The most distinctive residue of this site is a helix glutamine, which the starting nanobody holds by its backbone and flanks with CDR1 and CDR3. It belongs to a UspA domain-containing protein from Mytilus. Every structure and binding effect here is a computed prediction, not a measurement.

Target sequence: MAGTGKLVLISVDGSKHADYALEFYAKQIKAPGDKLTLLHIPQLYSMKDASPGIMQDLMQKMKAGADEMKARYVAKMAELGLQGDVQIGFGDPGEQICAFAAKTHAAIIIMGTRGLGAIRRTIMGSVSDYVLHHSHVPVLICHN

Starting nanobody: EVQLVESGGGLVQAGGSLRLSCVASGIISSLHAQAWYRQPPGNERDWVATILADLTFYADSVKGRFTVSRDNAKNTLYLQMNSLEPEDTATYYCWDQRNEIWGQGTLVTVSS

Folding the sequences together gives this model.
């Protein structure tokens, strides 16, 4: 049994690309003592002109979506034989991923090439491109 | 069956350098991670460094001082250890993710 392991941060958003990145970690990188964190940052709704009732509805939708994503990845980790934590962050996804990795001293960030809504022929999504160029820790971008 | 054998450990004065080797008896895949761990006397086995193809990453305690590398032709994993400190004293183990196997370990002692 290992004592101190590496902290692995995987960015997830429900896309097939995020799922592939998690599967790659499980099958090719996972090592004794690893501390795994899956980080999800929900899409931010505009609240500029929201009335109090509309604002409450939007916040409830964000919470429900975050809860669903958390449950999805808890189930996915169990399927892959992984133990880890699912964290929800808020703000700009690229900035928050880099900040979380720095704050927690992640040894590596793992992510897919693209998120939800990706078009067929684009190689890299905007979040993964941002993280690759701004991270102070190693980044692994998984693609087929 | 693949086996891993570490060598290169020994006694060194603080500030010194050592290079550890881990020779595999069979093919180890660069598409799977290999790692170095260390077990200080009386303590648990701690992660030191990982290599996956050309990607390398390190525990905070060794960054800038240790370098992991791989020679595919020799089926060998290396750990170059510079600026050694007494706290680096440990038995060092290599580990291969694909086969989920450990080597037997090699002892490094850093004297003050």
């Amino acid at each position: 049994m290992a004592g101190t392991g590496k902290l692995v941060l995987i960015s997830v958003d429900g896309s097939k690309h995020a799922d592939y990145a998690l599967e790659f970690y499980a099958k090719q990188i996972k090592a004794p003592g690893d501390k795994l964190t899956l980080l999800h940052i929900p899409q931010l709704y505009s609240m500029k002109d929201a009335s109090p009732g509309i604002m409450q509805d939007l916040m409830q939708k964000m919470k429900a979506g975050a809860d669903e994503m958390k449950a999805r990845y808890v189930a996915k980790m169990a399927e892959l034989g992984l133990q880890g934590d699912v964290q929800i962050g808020f703000g700009d996804p690229g900035e928050q991923i880099c900040a979380f990795a720095a704050k927690t001293h992640a040894a590596i960030i793992i992510m897919g090439t693209r998120g939800l809504g990706a078009i067929r022929r684009t190689i890299m999504g905007s979040v993964s491109d941002y993280v690759l160029h701004h991270s102070h820790v190693p980044v692994l971008i998984c693609h087929n | 069956e693949v086996q891993l054998v570490e060598s290169g450990g020994g006694l060194v004065q603080a500030g010194g350098s050592l290079r550890l080797s881990c020779v595999a008896s069979g093919i180890i895949s660069s598409l799977h991670a290999q790692a170095w761990y260390r077990q200080p006397p009386g303590n648990e086995r701690d992660w030191v460094a990982t290599i996956l193809a050309d990607l390398t990453f390190y525990a905070d305690s060794v960054k800038g001082r240790f370098t992991v590398s791989r020679d595919n032709a020799k089926n060998t994993l290396y750990l170059q250890m510079n600026s050694l400190e007494p706290e680096d004293t440990a038995t060092y183990y290599c580990w291969d993710q694909r086969n989920e196997i450990w080597g037997q370990g090699t002892l490094v002692t850093v004297s003050s």

Numbering runs sequentially along each chain, with no antibody scheme. The glutamine is target Q28, touched by binder L31, H32, A33 and Q97. In CDR2, binder L52, L55 and F57 cover a mostly nonpolar surface that includes target I29, I108, P138 and L140. The binder's framework joins in too: residues 44 to 47 run along target G3 to K6, while Y37 and W102, with W95 from CDR3, surround target P32. Each round starts from the parent, meaning the best design so far.

## Round 1: L52W

Against the target, L52W makes for a worse predicted binder. The CDR2 leucine rests on target I29, and tryptophan also reaches target F24 and L140. However, binder L55 loses target L140 and binder Q97 loses target I29, so the big ring probably gains its contacts at its neighbours' expense. Leucine stays.

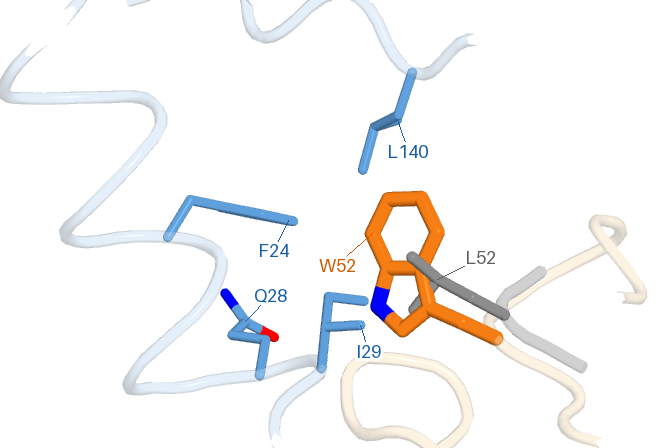
L52W, with the old side chain in gray, the new one in orange, and target F24, Q28, I29 and L140 in blue. The close-ups each come from a single predicted structure, whose polar contacts are dashed; the description keeps to bonds found in a majority of the models.

## Round 2: H32K

Under H32K, the predicted affinity moves upward. Both side chains lie against target Q28 from CDR1, but lysine adds a hydrogen bond to the backbone of target K27. Its long, flexible chain can bring an amine to a carbonyl, which plausibly explains the gain. This variant becomes the parent.

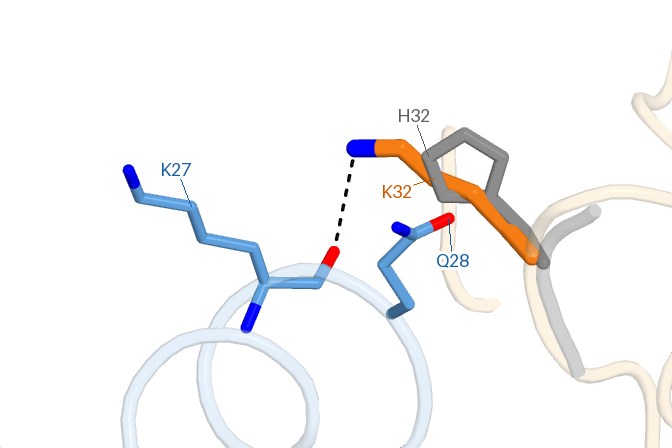
H32K beside target K27 and Q28.

## Round 3: L31E

The L31E variant's modelled grip is far looser than before. In this parent the CDR1 leucine only grazes target Q28, as does glutamate, while elsewhere binder F57 loses target A107. Those small changes don't explain so large a drop. The substitution is discarded.

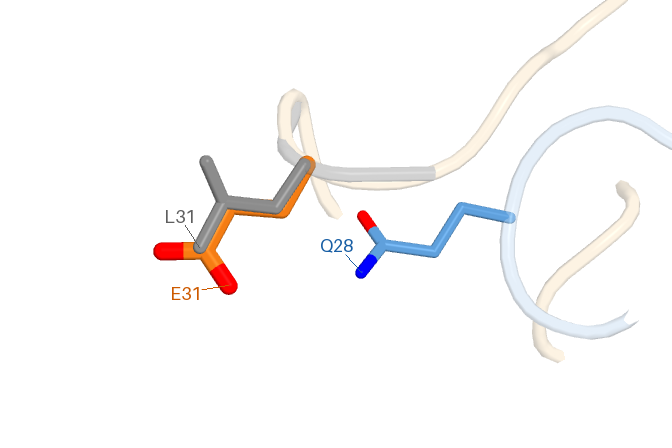
L31E next to target Q28.

## Round 4: Q97I

Q97I is predicted to make a much worse binder. The CDR3 glutamine hydrogen-bonds to the backbone of target K27 and leans on target Q28. Isoleucine's side chain cannot form that bond, a likely cause, though the variant has no reliable pose to inspect. The parent stands.

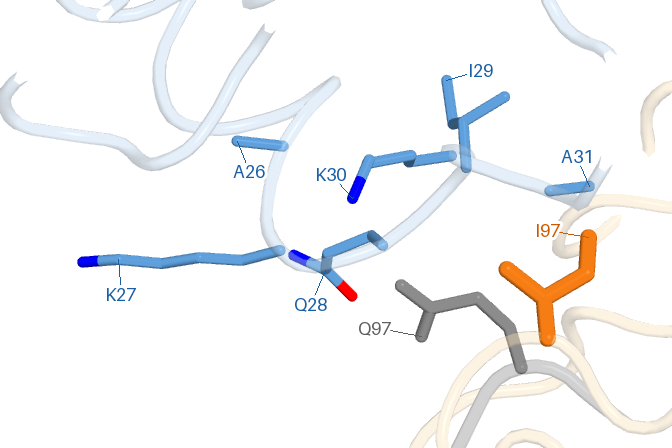
Q97I laid onto the parent's pose, with target A26 to A31.

## Round 5: Q97W

With Q97W, computed affinity falls steeply, and again the binder cannot be placed with confidence. Tryptophan has a hydrogen-bond donor, but it sits in a bulky, rigid ring that presumably cannot approach the backbone of target K27 as the slim amide does. Glutamine is kept.

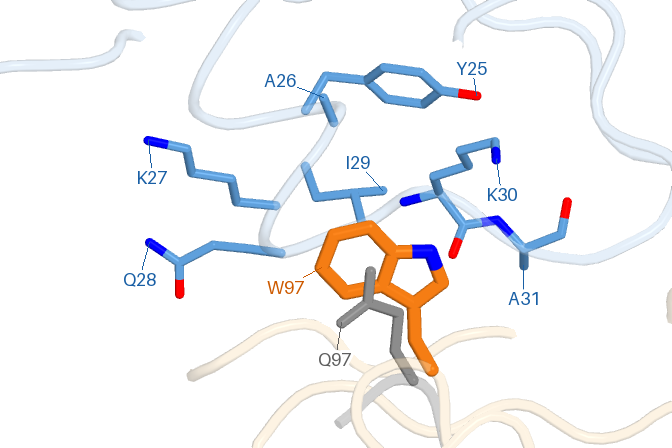
Q97W superimposed on the parent's pose, with target Y25 to A31.

## Round 6: F57S/Q97W

The F57S/Q97W variant's expected hold is far weaker than the parent's. Serine removes the CDR2 ring lying on target K6, A107, I108 and P138, while tryptophan replaces the amide bonded to target K27. No trustworthy pose emerges. Q97W is already damaging alone, so the serine's effect is unknown, and neither is kept.

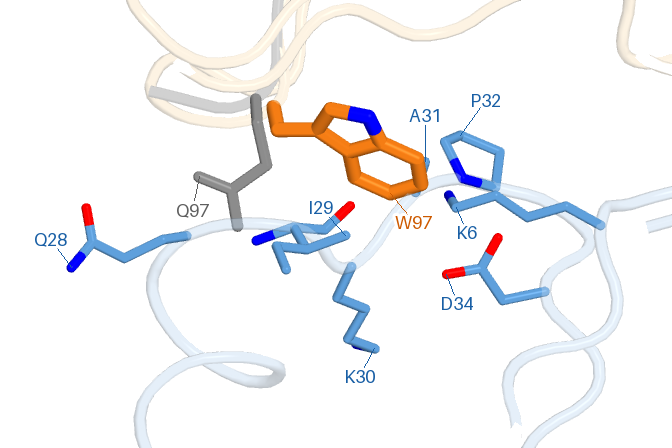
Q97W from the double variant, laid onto the parent's pose near target K6, Q28 to P32 and D34.

## Round 7: L55P

L55P makes for an essentially unchanged binder in the prediction. The CDR2 leucine sits against target L140, which proline hardly reaches, and binder F57 slips off target K6 and A107. Those contacts seem dispensable here, or perhaps a stiffer loop offsets their loss. With no gain, leucine stays.

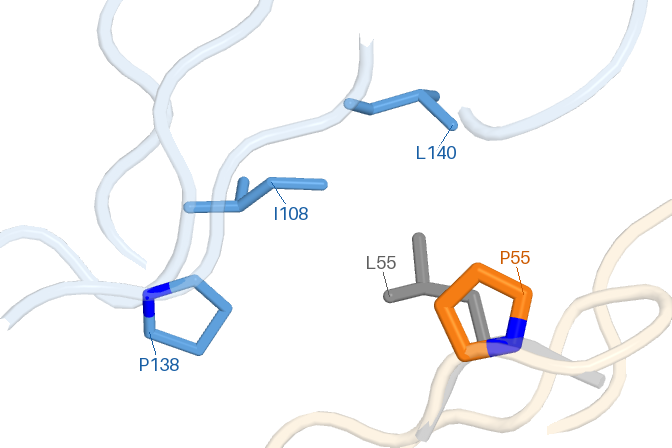
L55P with target I108, P138 and L140.

## Round 8: L52I/F57R

Under L52I/F57R, predicted affinity drops sharply. In this parent, binder L52 touches target F24 and I29, and binder F57 covers the patch around target I108. The variant gives no dependable pose. A positive charge on a nonpolar patch beside target K6 looks unfavorable, but this round alone cannot separate the substitutions. The pair is dropped.

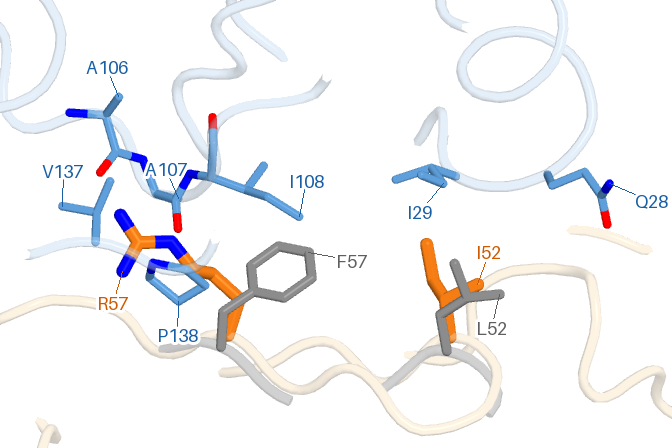
L52I/F57R laid onto the parent's pose, with target residues including I29, A107, I108 and P138.

## Round 9: K32H/L52I

The K32H/L52I variant's computed grip is tighter than before, and it becomes the parent. Histidine gives up the bond to target K27 but still touches target Q28, to which binder L31 regains its backbone hydrogen bond. Isoleucine keeps leucine's contacts with target F24 and I29.

Because K32H is a reversion, this design differs from the start only by L52I, which earns the credit for the gain over the start. The branched shape may simply fit the helix better. It also makes F57R the likelier culprit in round 8.

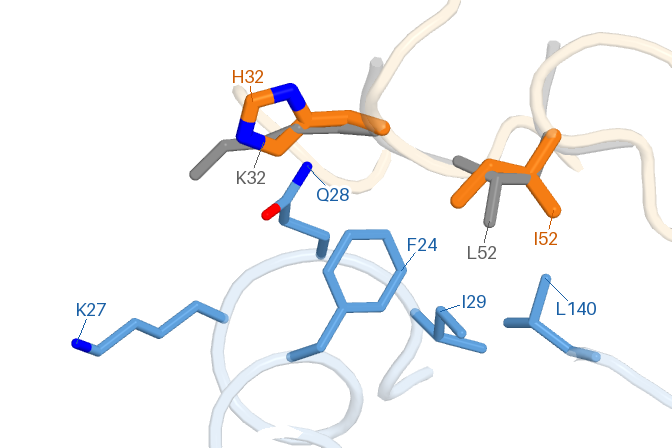
K32H/L52I with target F24, K27, Q28, I29 and L140.

## Round 10: T50Y

T50Y yields a far worse binder, by prediction. The CDR2 threonine only brushes target K6. Tyrosine hydrogen-bonds to that lysine and presses against it and target A31, while binder W47 gains a bond to the backbone of target G5. The contacts look richer and don't account for the result. Threonine stays.

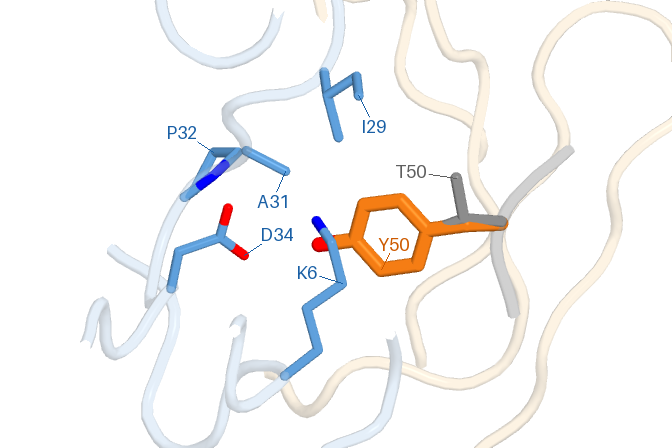
T50Y among target K6, I29, A31, P32 and D34.

## Round 11: H32I

Under H32I, modelled affinity moves a long way down. Histidine lies against target Q28, whereas the isoleucine variant has no convincing placement. Since histidine and lysine both serve here, the position may need a polar group or dislike branching near the backbone. Histidine is retained.

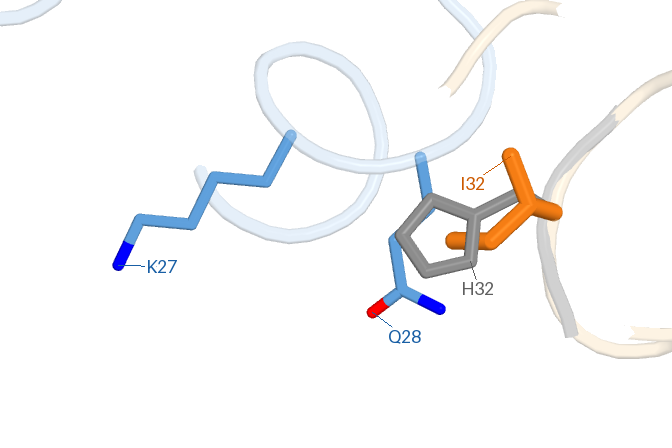
H32I overlaid on the parent's pose, beside target K27 and Q28.

## Round 12: F57V

The F57V variant is predicted to grip more tightly than the parent. Valine lets go of target K6 but keeps target A107, I108 and P138, and binder L55 now reaches target I108 and P138 too. A smaller hydrophobic side chain apparently lets CDR2 settle more closely onto the patch. F57V is carried forward.

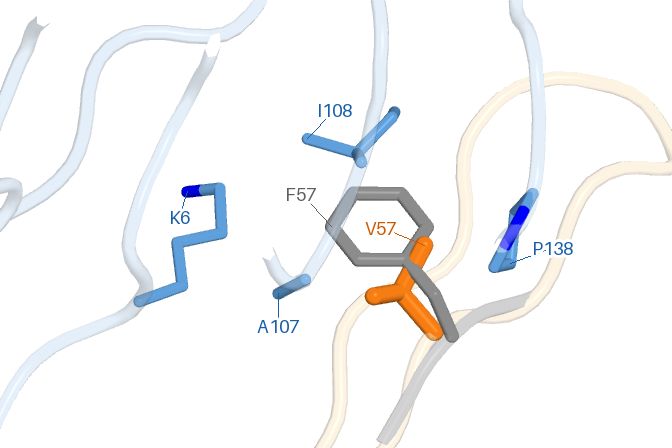
F57V against target K6, A107, I108 and P138.

## Round 13: Q97L

Q97L makes for a much poorer predicted binder. Leucine preserves the packing against target Q28 and I29 but lacks the hydrogen bond to target K27. Binder L31 also loses its bond to target Q28, and binder L55 leaves target I108 and P138. Leucine is close to glutamine in size, which points to the amide as what matters. Glutamine stays.

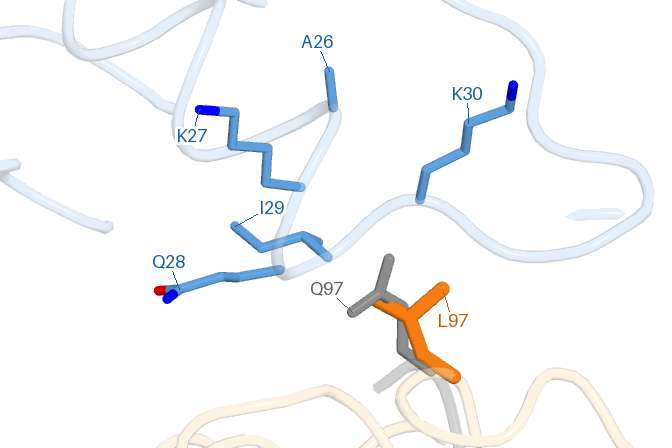
Q97L alongside target A26 to K30.

## Round 14: V57M/Q97F

With V57M/Q97F, expected affinity plunges and no reliable pose is found. Methionine lengthens the side chain facing target A107, I108 and P138, and phenylalanine removes the donor to target K27. The other substitutions at binder position 97 cast suspicion on Q97F, but V57M is not tested alone. Both are discarded.

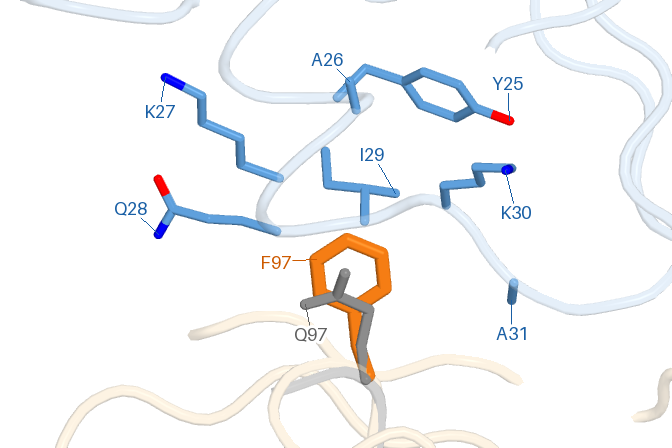
Q97F from the double variant, laid onto the parent's pose with target Y25 to A31.

## Round 15: H32W/A33G

The H32W/A33G variant's modelled hold is much looser than before. Tryptophan still touches target Q28, and glycine keeps the backbone-to-backbone bond with it, but alanine's contact with target I29 is gone. The missing methyl, a floppier CDR1 or the larger ring could each contribute. The parent is unchanged.

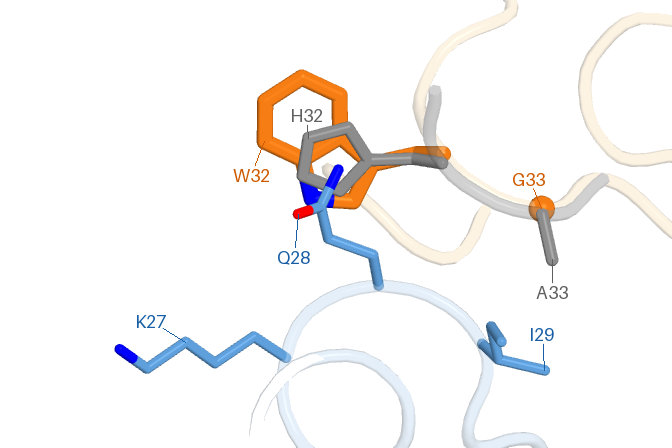
H32W/A33G with target K27, Q28 and I29.

## Round 16: L55Y

L55Y is computed to make a far worse binder. Leucine spans target I108, P138 and L140, while tyrosine touches target V139 and L140. The ring seems too large for leucine's seat and may disturb the loop in a way that compact proline, in an earlier parent, does not. Leucine remains.

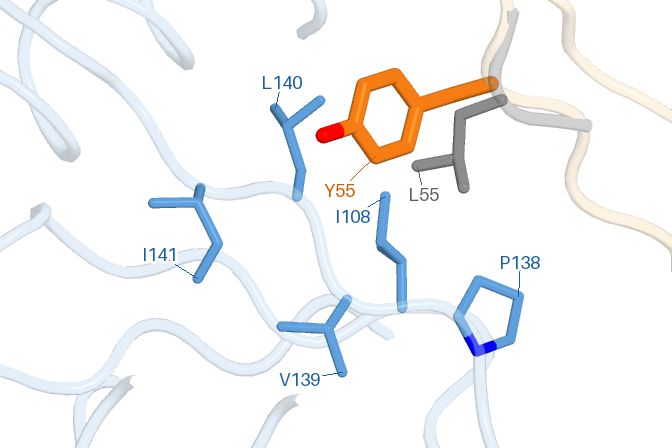
L55Y near target I108 and P138 to I141.

## Round 17: L31E/T56S

Under L31E/T56S, predicted affinity hardly moves. Glutamate keeps the bond to target Q28, which uses the binder's backbone, and serine in CDR2 skims target P138 as threonine does. Binder V57 loses target A107. The contrast with round 3 could reflect the different parent or compensation by T56S. Neither substitution is adopted.

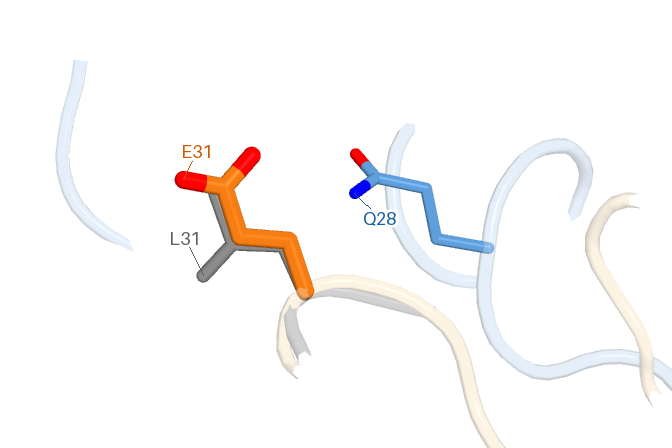
L31E from the double variant, beside target Q28.

## Round 18: A33L/L55Y

The A33L/L55Y variant's predicted grip is far looser than the parent's. Binder L33 still touches target I29 but loses alanine's backbone bond to target Q28, and tyrosine keeps only a glancing contact with target L140. Binder L31 and H32 also lose their hold on target Q28, and binder I52 leaves target F24. The larger residue may push CDR1 away, but L55Y is very costly alone, so A33L's share is uncertain. The pair is rejected.

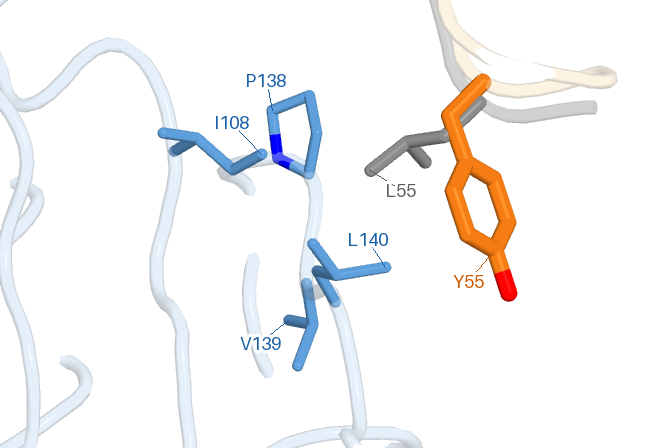
L55Y from the double variant, with target I108, P138, V139 and L140.

## What this target wants

The best design is the starting nanobody with L52I/F57V. It is predicted to bind far better than the start, and its interface is modelled with confidence.

Final sequence: EVQLVESGGGLVQAGGSLRLSCVASGIISSLHAQAWYRQPPGNERDWVATIIADLTVYADSVKGRFTVSRDNAKNTLYLQMNSLEPEDTATYYCWDQRNEIWGQGTLVTVSS

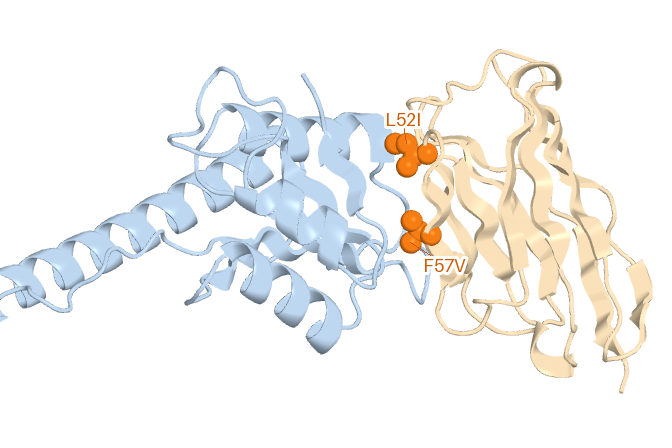
The final complex, with the target in pale blue, the binder in pale orange, and the side chains from L52I/F57V as orange spheres.

At the target helix, the predictions favor polar side chains and backbone hydrogen bonds. Keep binder Q97 for its bond to target K27, since every hydrophobic or aromatic replacement tried fares far worse. Binder position 32 suits histidine or lysine rather than isoleucine, although lysine is untested alongside I52. Alanine is the safest choice at binder position 33, on evidence from paired substitutions only.

On the nonpolar surface, the predictions favor compact aliphatic residues in CDR2: binder I52 against target F24 and I29, and binder L55 and V57 together over target A107, I108, P138 and L140. Avoid large aromatics at binder positions 50, 52 and 55, even when they add contacts, and probably arginine at 57.

The binder's residues 44 to 47 along the target's N-terminus, and its Y37, W95 and W102 around target P32, form the rest of the interface. They are never varied, so their importance is untested, but they make contact in both the starting and final models and are sensible to preserve.